Editing a minibinder against the chaperone DnaK

The target was the molecular chaperone DnaK from Cyclobacteriaceae, possibly a single domain of it: MKISKKDFDQMKKKYDDEIRKGGKGQGPSRNVDNQTNWIFFDRKTIEELLQKTDPDKGGIRIYFTEYTEETAQQLYPDNPDDYIGRLNLVISPANAEGTMLTHAGVEEEYYNKGASCPPTCE

The starting binder was: RSELFLDAEIEADPDDASITVFFTRKAKRLRAVALLDAEFGGVSAITLDYDPDDGLTIHLTLARRR

Predicted complex (target, then binder):
């Protein structure tokens, strides 16, 4: 799922304010105790991102973020409480040359398509 | 610090709390480990395992607080 810069900034700020400072993520009523162990991005997601990059030197940028109440409700309306305060990874296409000359008027693309364990552990 | 891997390079940006993984579309398999500074909070390392037939799994290693 592609997310807006506004949503990304929210999630980044919650991570910066809580987990990044060595704390626990604030869940819906208490801190998250069983924090994210792994996240999986399927092949199709990875291939779509890489198609936007240099075929020889492109890559993926991974941002540490944290679900907010608003973003958890928006992205996981069936079970948002499982996500609020949970460490997450947002990914973007990255170029080795990652300069303004390569992408004048840069499109900020943020993807939240990972399957997270918890809560989705096979 | 990368281990023995086919086509991967990892750069960590502690100021932005982000990690960039560079690999070619011709990579058959990629596995990399990055050790992270305290600037990444409670995450002390990540392990990336890219299987081109399946996808990318990112494991997070939580730092022990003491």
């Amino acid at each position: 799922m592609k997310i807006s810069k506004k949503d990304f900034d929210q999630m980044k700020k919650k991570y910066d304010d809580e987990i990044r400072k060595g704390g626990k993520g604030q869940g819906p009523s208490r801190n998250v105790d069983n924090q994210t162990n792994w996240i999986f991005f399927d092949r199709k997601t990875i291939e779509e991102l890489l198609q936007k990059t240099d075929p020889d030197k492109g890559g993926i940028r991974i941002y540490f973020t944290e679900y907010t109440e608003e973003t958890a409700q928006q992205l996981y309306p069936d079970n948002p409480d499982d996500y609020i305060g949970r460490l997450n990874l947002v990914i973007s296409p990255a170029n080795a040359e990652g300069t303004m000359l390569t992408h004048a008027g840069v499109e900020e693309e943020y993807y939240n398509k990972g399957a997270s364990c918890p809560p989705t552990c096979e | 610090r990368s281990e023995l891997f086919l086509d991967a390079e990892i750069e960590a940006d502690p100021d932005d709390a982000s990690i960039t993984v560079f690999f070619t579309r011709k990579a058959k398999r990629l596995r990399a480990v990055a050790l992270l500074d305290a600037e990444f909070g409670g995450v002390s390392a990540i392990t990336l395992d890219y299987d081109p037939d399946d996808g990318l799994t990112i494991h997070l290693t939580l730092a022990r607080r003491r």

Binding was never measured, and every structure and outcome here came from computational prediction.

Given I19V/R25P as the first step, the model expected essentially unaltered binding. The binder's strand residue 19 kept its backbone hydrogen bond with target Ile62, although the shorter valine no longer reached target Phe64. In a binder loop, Arg25 had lacked a steady partner, and proline only grazed target Pro55. The starting design remained the template, the running best on which each step was built.

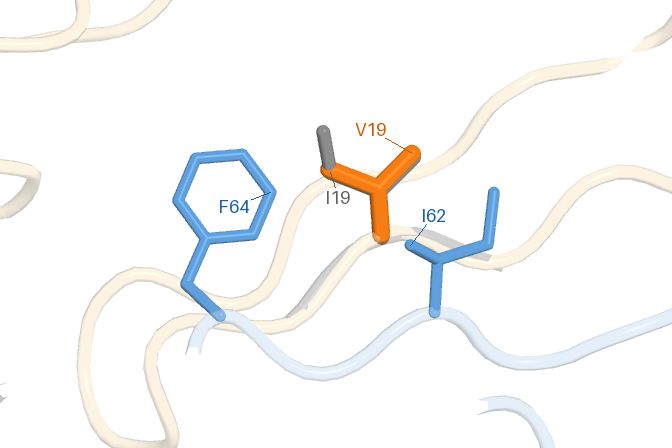
I19V is shown near target Ile62 and Phe64, with the old side chain gray, the new one orange and target residues blue. The close-ups each come from a single predicted structure, whose polar contacts are dashed; the description keeps to bonds found in a majority of the models.

Introducing L62M/R65I left predicted affinity about the same. The binder's Leu62 had brushed target Gln35 and its Arg65 had rested on target Gly22, whereas neither replacement made a lasting contact. Those interactions appeared dispensable, and the template stayed as it was.

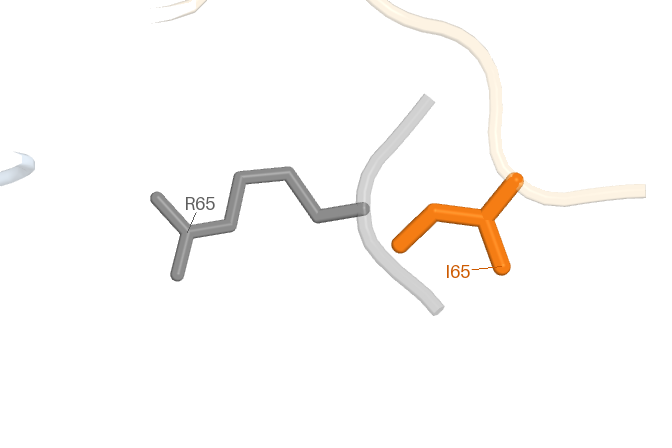
R65I is shown with the old binder laid onto the new pose and no target residue near enough to draw.

The mutant D15G/A17P was predicted to be affinity-neutral and was not kept. Binder Gly15 preserved the backbone hydrogen bond to target Arg20, which needs no side chain on the binder's part. Binder Pro17, like the alanine before it, lay against target Tyr15 and Arg20 and bonded to the backbone of target Phe64.

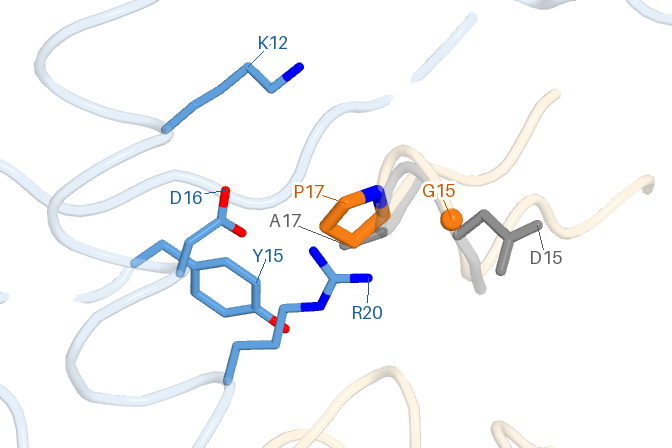
A17P and D15G are shown with target Lys12, Tyr15, Asp16 and Arg20.

Consider next D15S/L60E, which hardly changed predicted binding. Binder Ser15 also kept the bond to target Arg20. Binder Glu60 retained leucine's backbone pairing with target Asn37, while its packing shifted from target Thr36 and Leu87 to Leu87 and Leu89. Glutamate's methylene groups may have stood in for leucine. The template was unchanged.

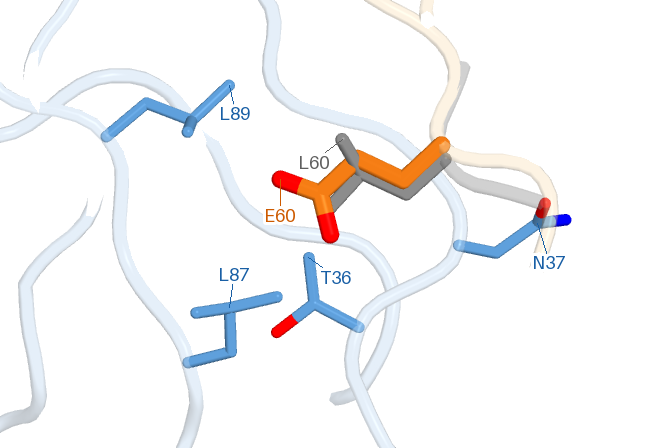
L60E is shown with target Thr36, Asn37, Leu87 and Leu89.

With F40Q/D54K, the model expected much the same binding, and neither edit was adopted. Binder residue 40 exchanged contacts with target Tyr15 and Phe64 for a backbone bond with target Gly22. Binder residue 54 stopped packing against target Phe40 but stayed paired with the backbone of target Arg43, suggesting that its charge mattered little.

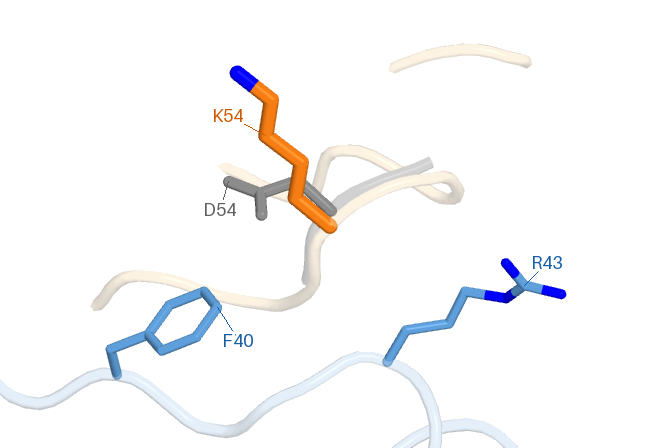
D54K is shown with target Phe40 and Arg43.

Putting A17M/F23W into the binder roughly maintained its predicted affinity. Binder Met17 reproduced alanine's contacts. The binder's Phe23 had occupied a hydrophobic patch formed by target Ile46, Leu50 and Ile60; tryptophan kept the latter two, along with the backbone bond to target Gly58. Both sites seemed to accept larger nonpolar groups without benefit, so the template stood.

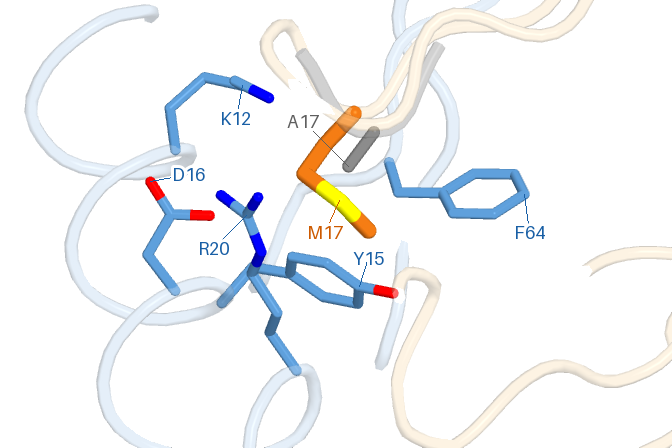
A17M is shown with target Lys12, Tyr15, Asp16, Arg20 and Phe64.

The prediction classed R25Q/I58E as strongly affinity-reducing, and the variant could not be placed reliably on the target. Binder Arg25 had no stable contact to lose, but binder Ile58 had paired with target Ile39 and nestled among target Phe41, Ile62 and Leu89. Burying a carboxylate there was the likelier problem, although the edits were not tested separately.

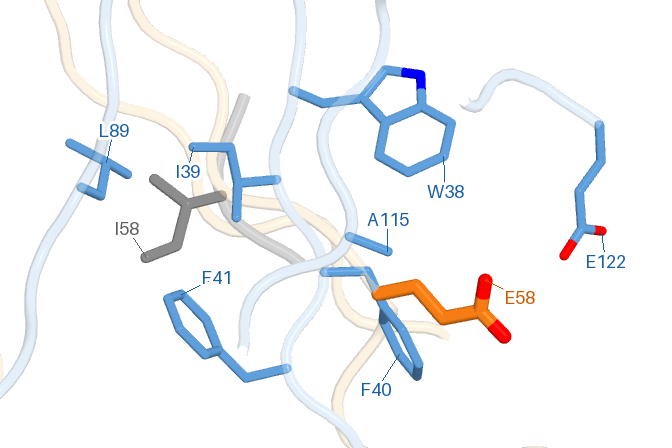
I58E is laid onto the template's pose beside target Trp38, Ile39, Phe40, Phe41, Leu89, Ala115 and Glu122.

Next came I19T/G55A, which badly hurt predicted binding and left the pose uncertain. Binder position 19 had tolerated valine, so if the similarly sized threonine contributed, its polarity near target Phe64 was a plausible cause. Binder Gly55 had lain lightly along target Phe40 to Arg43, where a methyl group might crowd the strands or restrict the backbone. Either edit could have been responsible.

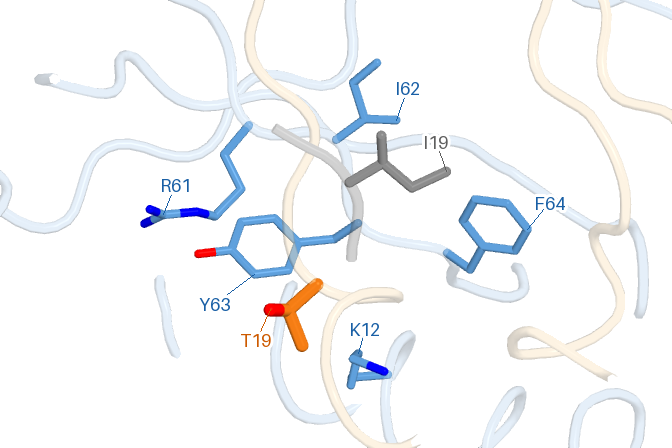
I19T is laid onto the template's pose beside target Lys12, Arg61, Ile62, Tyr63 and Phe64.

Given L48Y/L56F, the model expected greatly diminished binding and found no convincing arrangement. Binder Leu48 had skimmed target Ile62, while binder Leu56 had paired with target Phe41 and pressed against target Ile46. Two aromatic rings may have been too bulky for spaces that suited leucine.

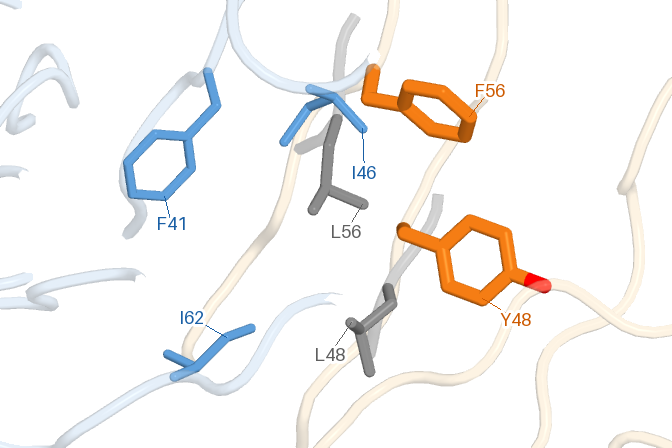
L56F and L48Y are shown with target Phe41, Ile46 and Ile62.

Introducing F23Q/G55Y sharply lowered predicted affinity. Binder Gln23 lost both the hydrophobic patch and the backbone bond with target Gly58. Binder Tyr55 gained packing against target Phe40 and Asp42, but the binder's Asp54 lost target Phe40 and its Ile58 lost target Ile62. A polar group at the patch and bulk in place of glycine could both have disturbed the fit.

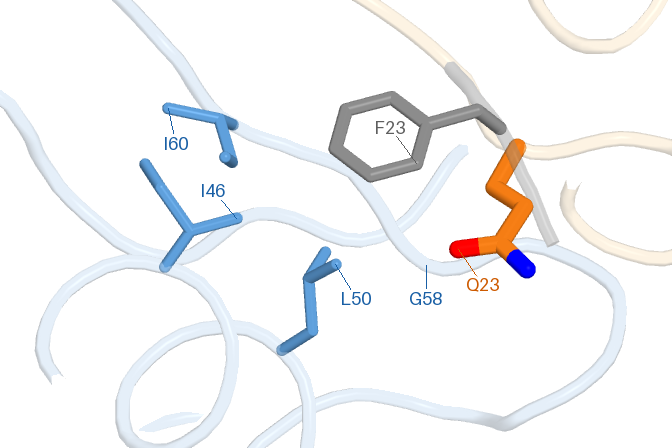
F23Q is shown with target Ile46, Leu50, Gly58 and Ile60.

The mutant T24I/E39Q came out affinity-neutral in the prediction. Binder residue 24 lost a faint contact with target Asp56, and binder residue 39 gave up its backbone bond to target Arg20 for a glancing touch. Neither loop contact seemed essential, and the starting design was still the template.

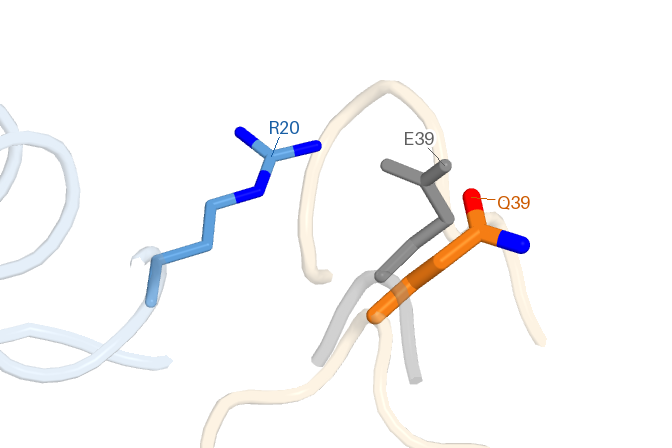
E39Q is shown with target Arg20.

Then there was F23D/Y50R, which hurt predicted binding. Binder Asp23 left the hydrophobic patch and lost its bond with target Gly58, while binder Arg50 scarcely reached target Ile46, against which tyrosine had packed. Charged groups probably suited this oily surface poorly. New contacts, from binder Phe22 to target Leu101 and binder Arg25 to target Thr53, did not make up the difference.

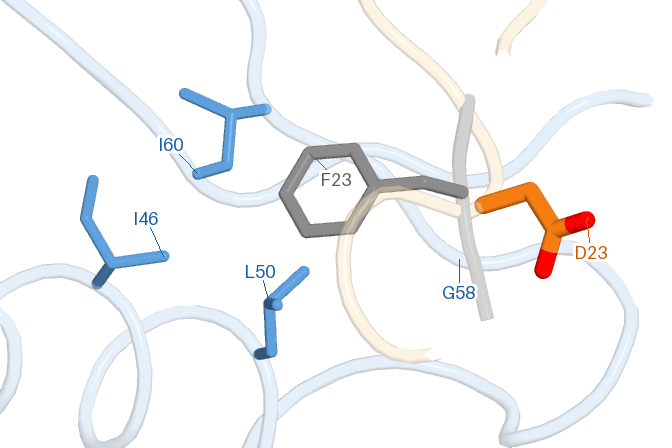
F23D is shown with target Ile46, Leu50, Gly58 and Ile60.

For D16K/F23L, the model expected binding about equal to the template's, which was retained. Binder residue 16 kept its backbone bond to target Lys12 despite the charge reversal. Binder Leu23 lost the ring's packing but, unlike glutamine and aspartate, held the bond with target Gly58. Keeping this loop seated may have mattered more than filling the patch.

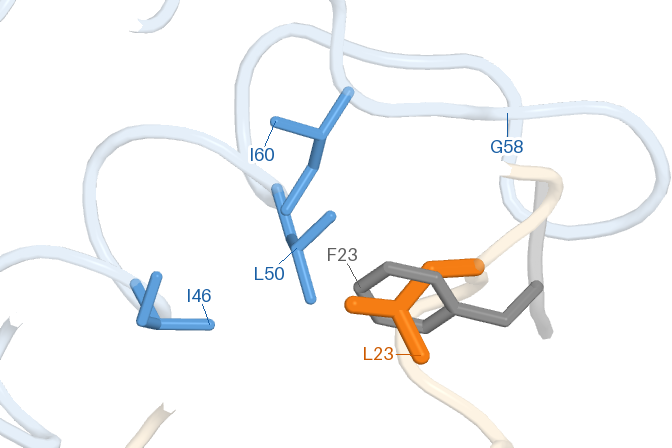
F23L is shown with target Ile46, Leu50, Gly58 and Ile60.

Introducing V21L/L62Y raised predicted affinity. Binder Leu21 kept valine's backbone pairing with target Ile60. Where binder Leu62 had only brushed target Gln35, tyrosine packed against target Gln35 and Thr36 and hydrogen-bonded to the latter's backbone. A ring with a hydroxyl plausibly suited this polar edge, though the gain could not be assigned to one edit. Binder Leu36 and Thr57 lost contact with target Phe64 and Trp38, respectively. This variant became the template.

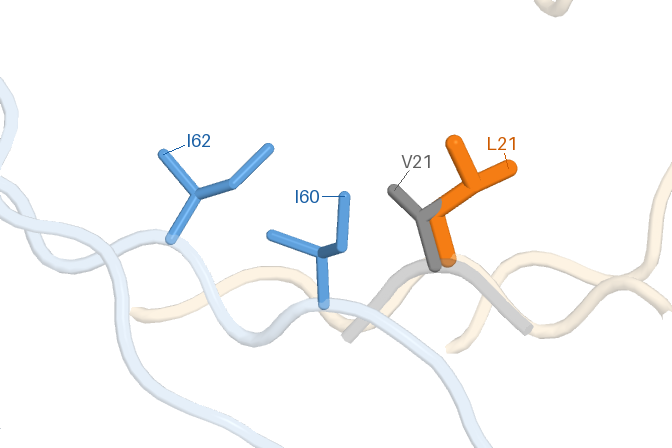
V21L is shown with target Ile60 and Ile62.

The mutant I19V/G42R was predicted to be affinity-enhancing. Binder Val19 again kept its pairing with target Ile62 and lost target Phe64. Binder Arg42 lay against target Gly22, where glycine had made no steady contact, and the neighbouring binder Gly41 gained a backbone bond with target Arg20. Binder Leu36 also returned to target Phe64. Since I19V had earlier belonged to a neutral pair, arginine was the likelier contributor, but the backgrounds differed. Both edits were carried forward.

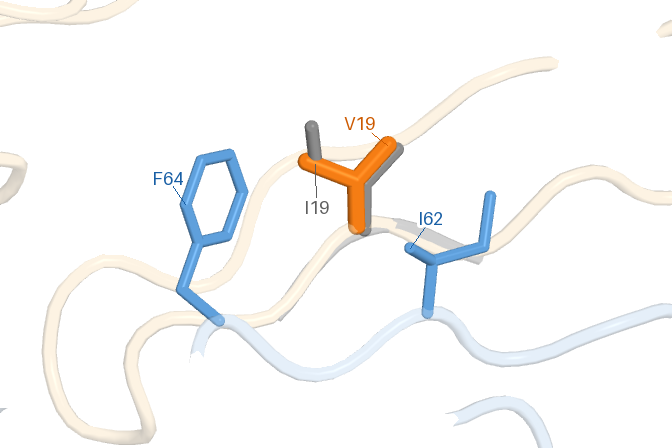
I19V is shown with target Ile62 and Phe64.

Now take G41Q/I46Y, which greatly weakened predicted binding. Binder Gln41 lost the backbone bond with target Arg20, perhaps because the loop needed glycine's flexibility. Binder Tyr46 still met target Phe64, as isoleucine had, but its bulk may have shifted the fit. The bonds from binder Asp15 to target Arg20 and binder Phe23 to target Gly58 also disappeared. The pair was discarded.

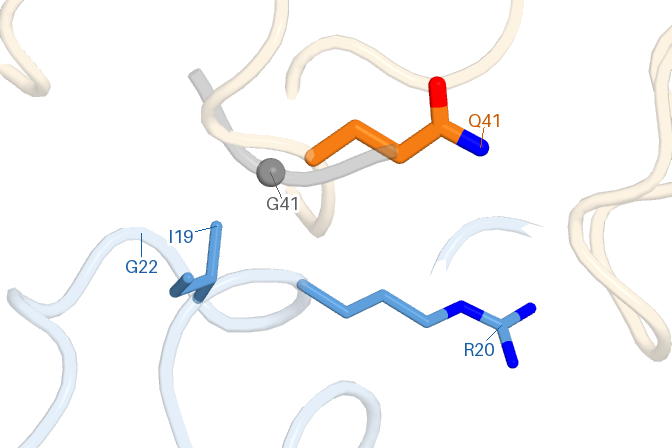
G41Q is shown with target Ile19, Arg20 and Gly22.

Given P14W/F40I, the model expected much poorer binding, so the template stood. Binder Trp14 lost proline's backbone bond to target Arg20, and binder Ile40 lost the ring's contact with target Phe64. Binder Leu48 and Leu60 also came away from target Ile62 and Phe64, respectively. Glutamine had been tolerated at binder position 40 in an earlier template, so altered loop shape seemed a better explanation than loss of the ring alone.

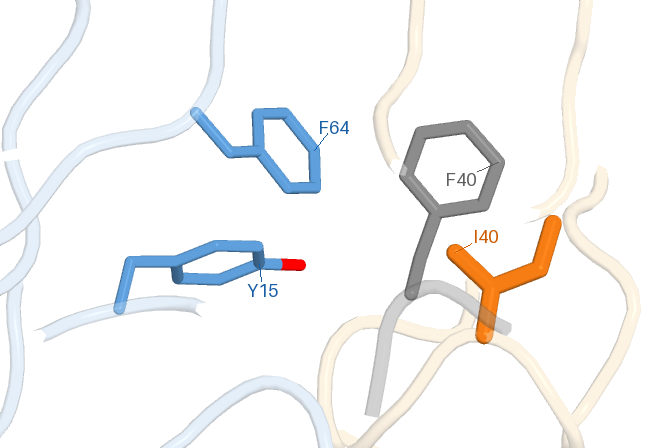
F40I is shown with target Tyr15 and Phe64.

Bringing F23L/D54R into the binder increased its predicted affinity, and both edits were kept. This time binder Leu23 retained packing against target Leu50 and Ile60 as well as the bond with target Gly58. Binder Arg54 stayed paired with target Arg43 but lost target Phe40. The edited residues' own contacts did not explain the gain. The binder's Thr24 and Arg25 newly met target Asp56 and Leu50, respectively, so that loop may have settled closer.

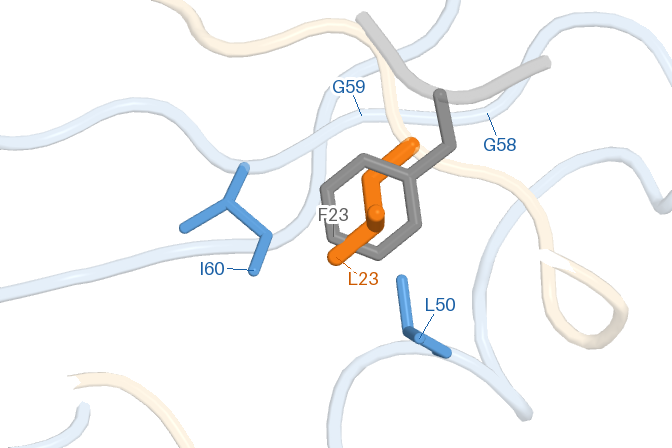
F23L is shown with target Leu50, Gly58, Gly59 and Ile60.

The best design overall carried I19V/V21L/F23L/G42R/D54R/L62Y. It was predicted to bind far better than the start, with a confidently modelled interface.

Its sequence was: RSELFLDAEIEADPDDASVTLFLTRKAKRLRAVALLDAEFGRVSAITLDYDPDRGLTIHLTYARRR

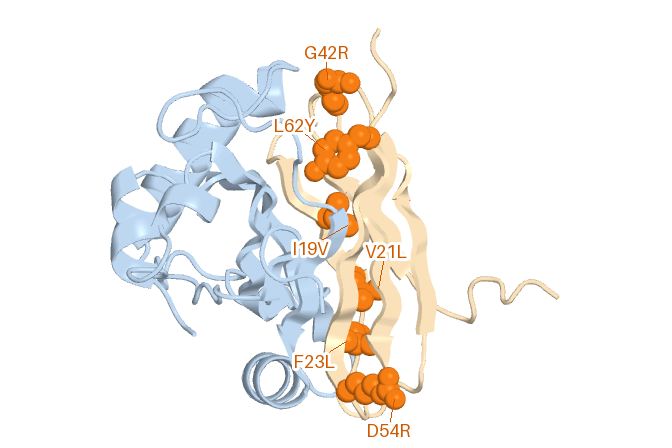
The final complex is shown with the target pale blue, the binder pale orange and side chains that differ from the start as orange spheres.

The predictions favored a binder that paired two strands with this target's backbone. Binder residues 17, 19, 21 and 23 bonded to target Phe64, Ile62, Ile60 and Gly58, while binder residues 54, 56, 58 and 60 bonded to target Arg43, Phe41, Ile39 and Asn37. Moderately sized nonpolar side chains suited binder positions 19, 21, 23, 48, 56 and 58, although position 23 also accepted aromatic rings. At the edges, the favored binder had Tyr62 against target Gln35 and Thr36, Tyr50 against target Ile46, and Pro14, Gly41 and Arg42 around target Arg20 and Gly22. Binder positions 15, 16 and 54, which bonded through their backbones, tolerated changes of charge, as did position 60.

With the caution that every edit came in a pair, the predictions favored avoiding polar or charged groups at binder positions 19, 23 and 58, a charge at 50, new aromatic bulk at 46, 48 and 56, and replacement of the binder's Pro14, Gly41 or Gly55.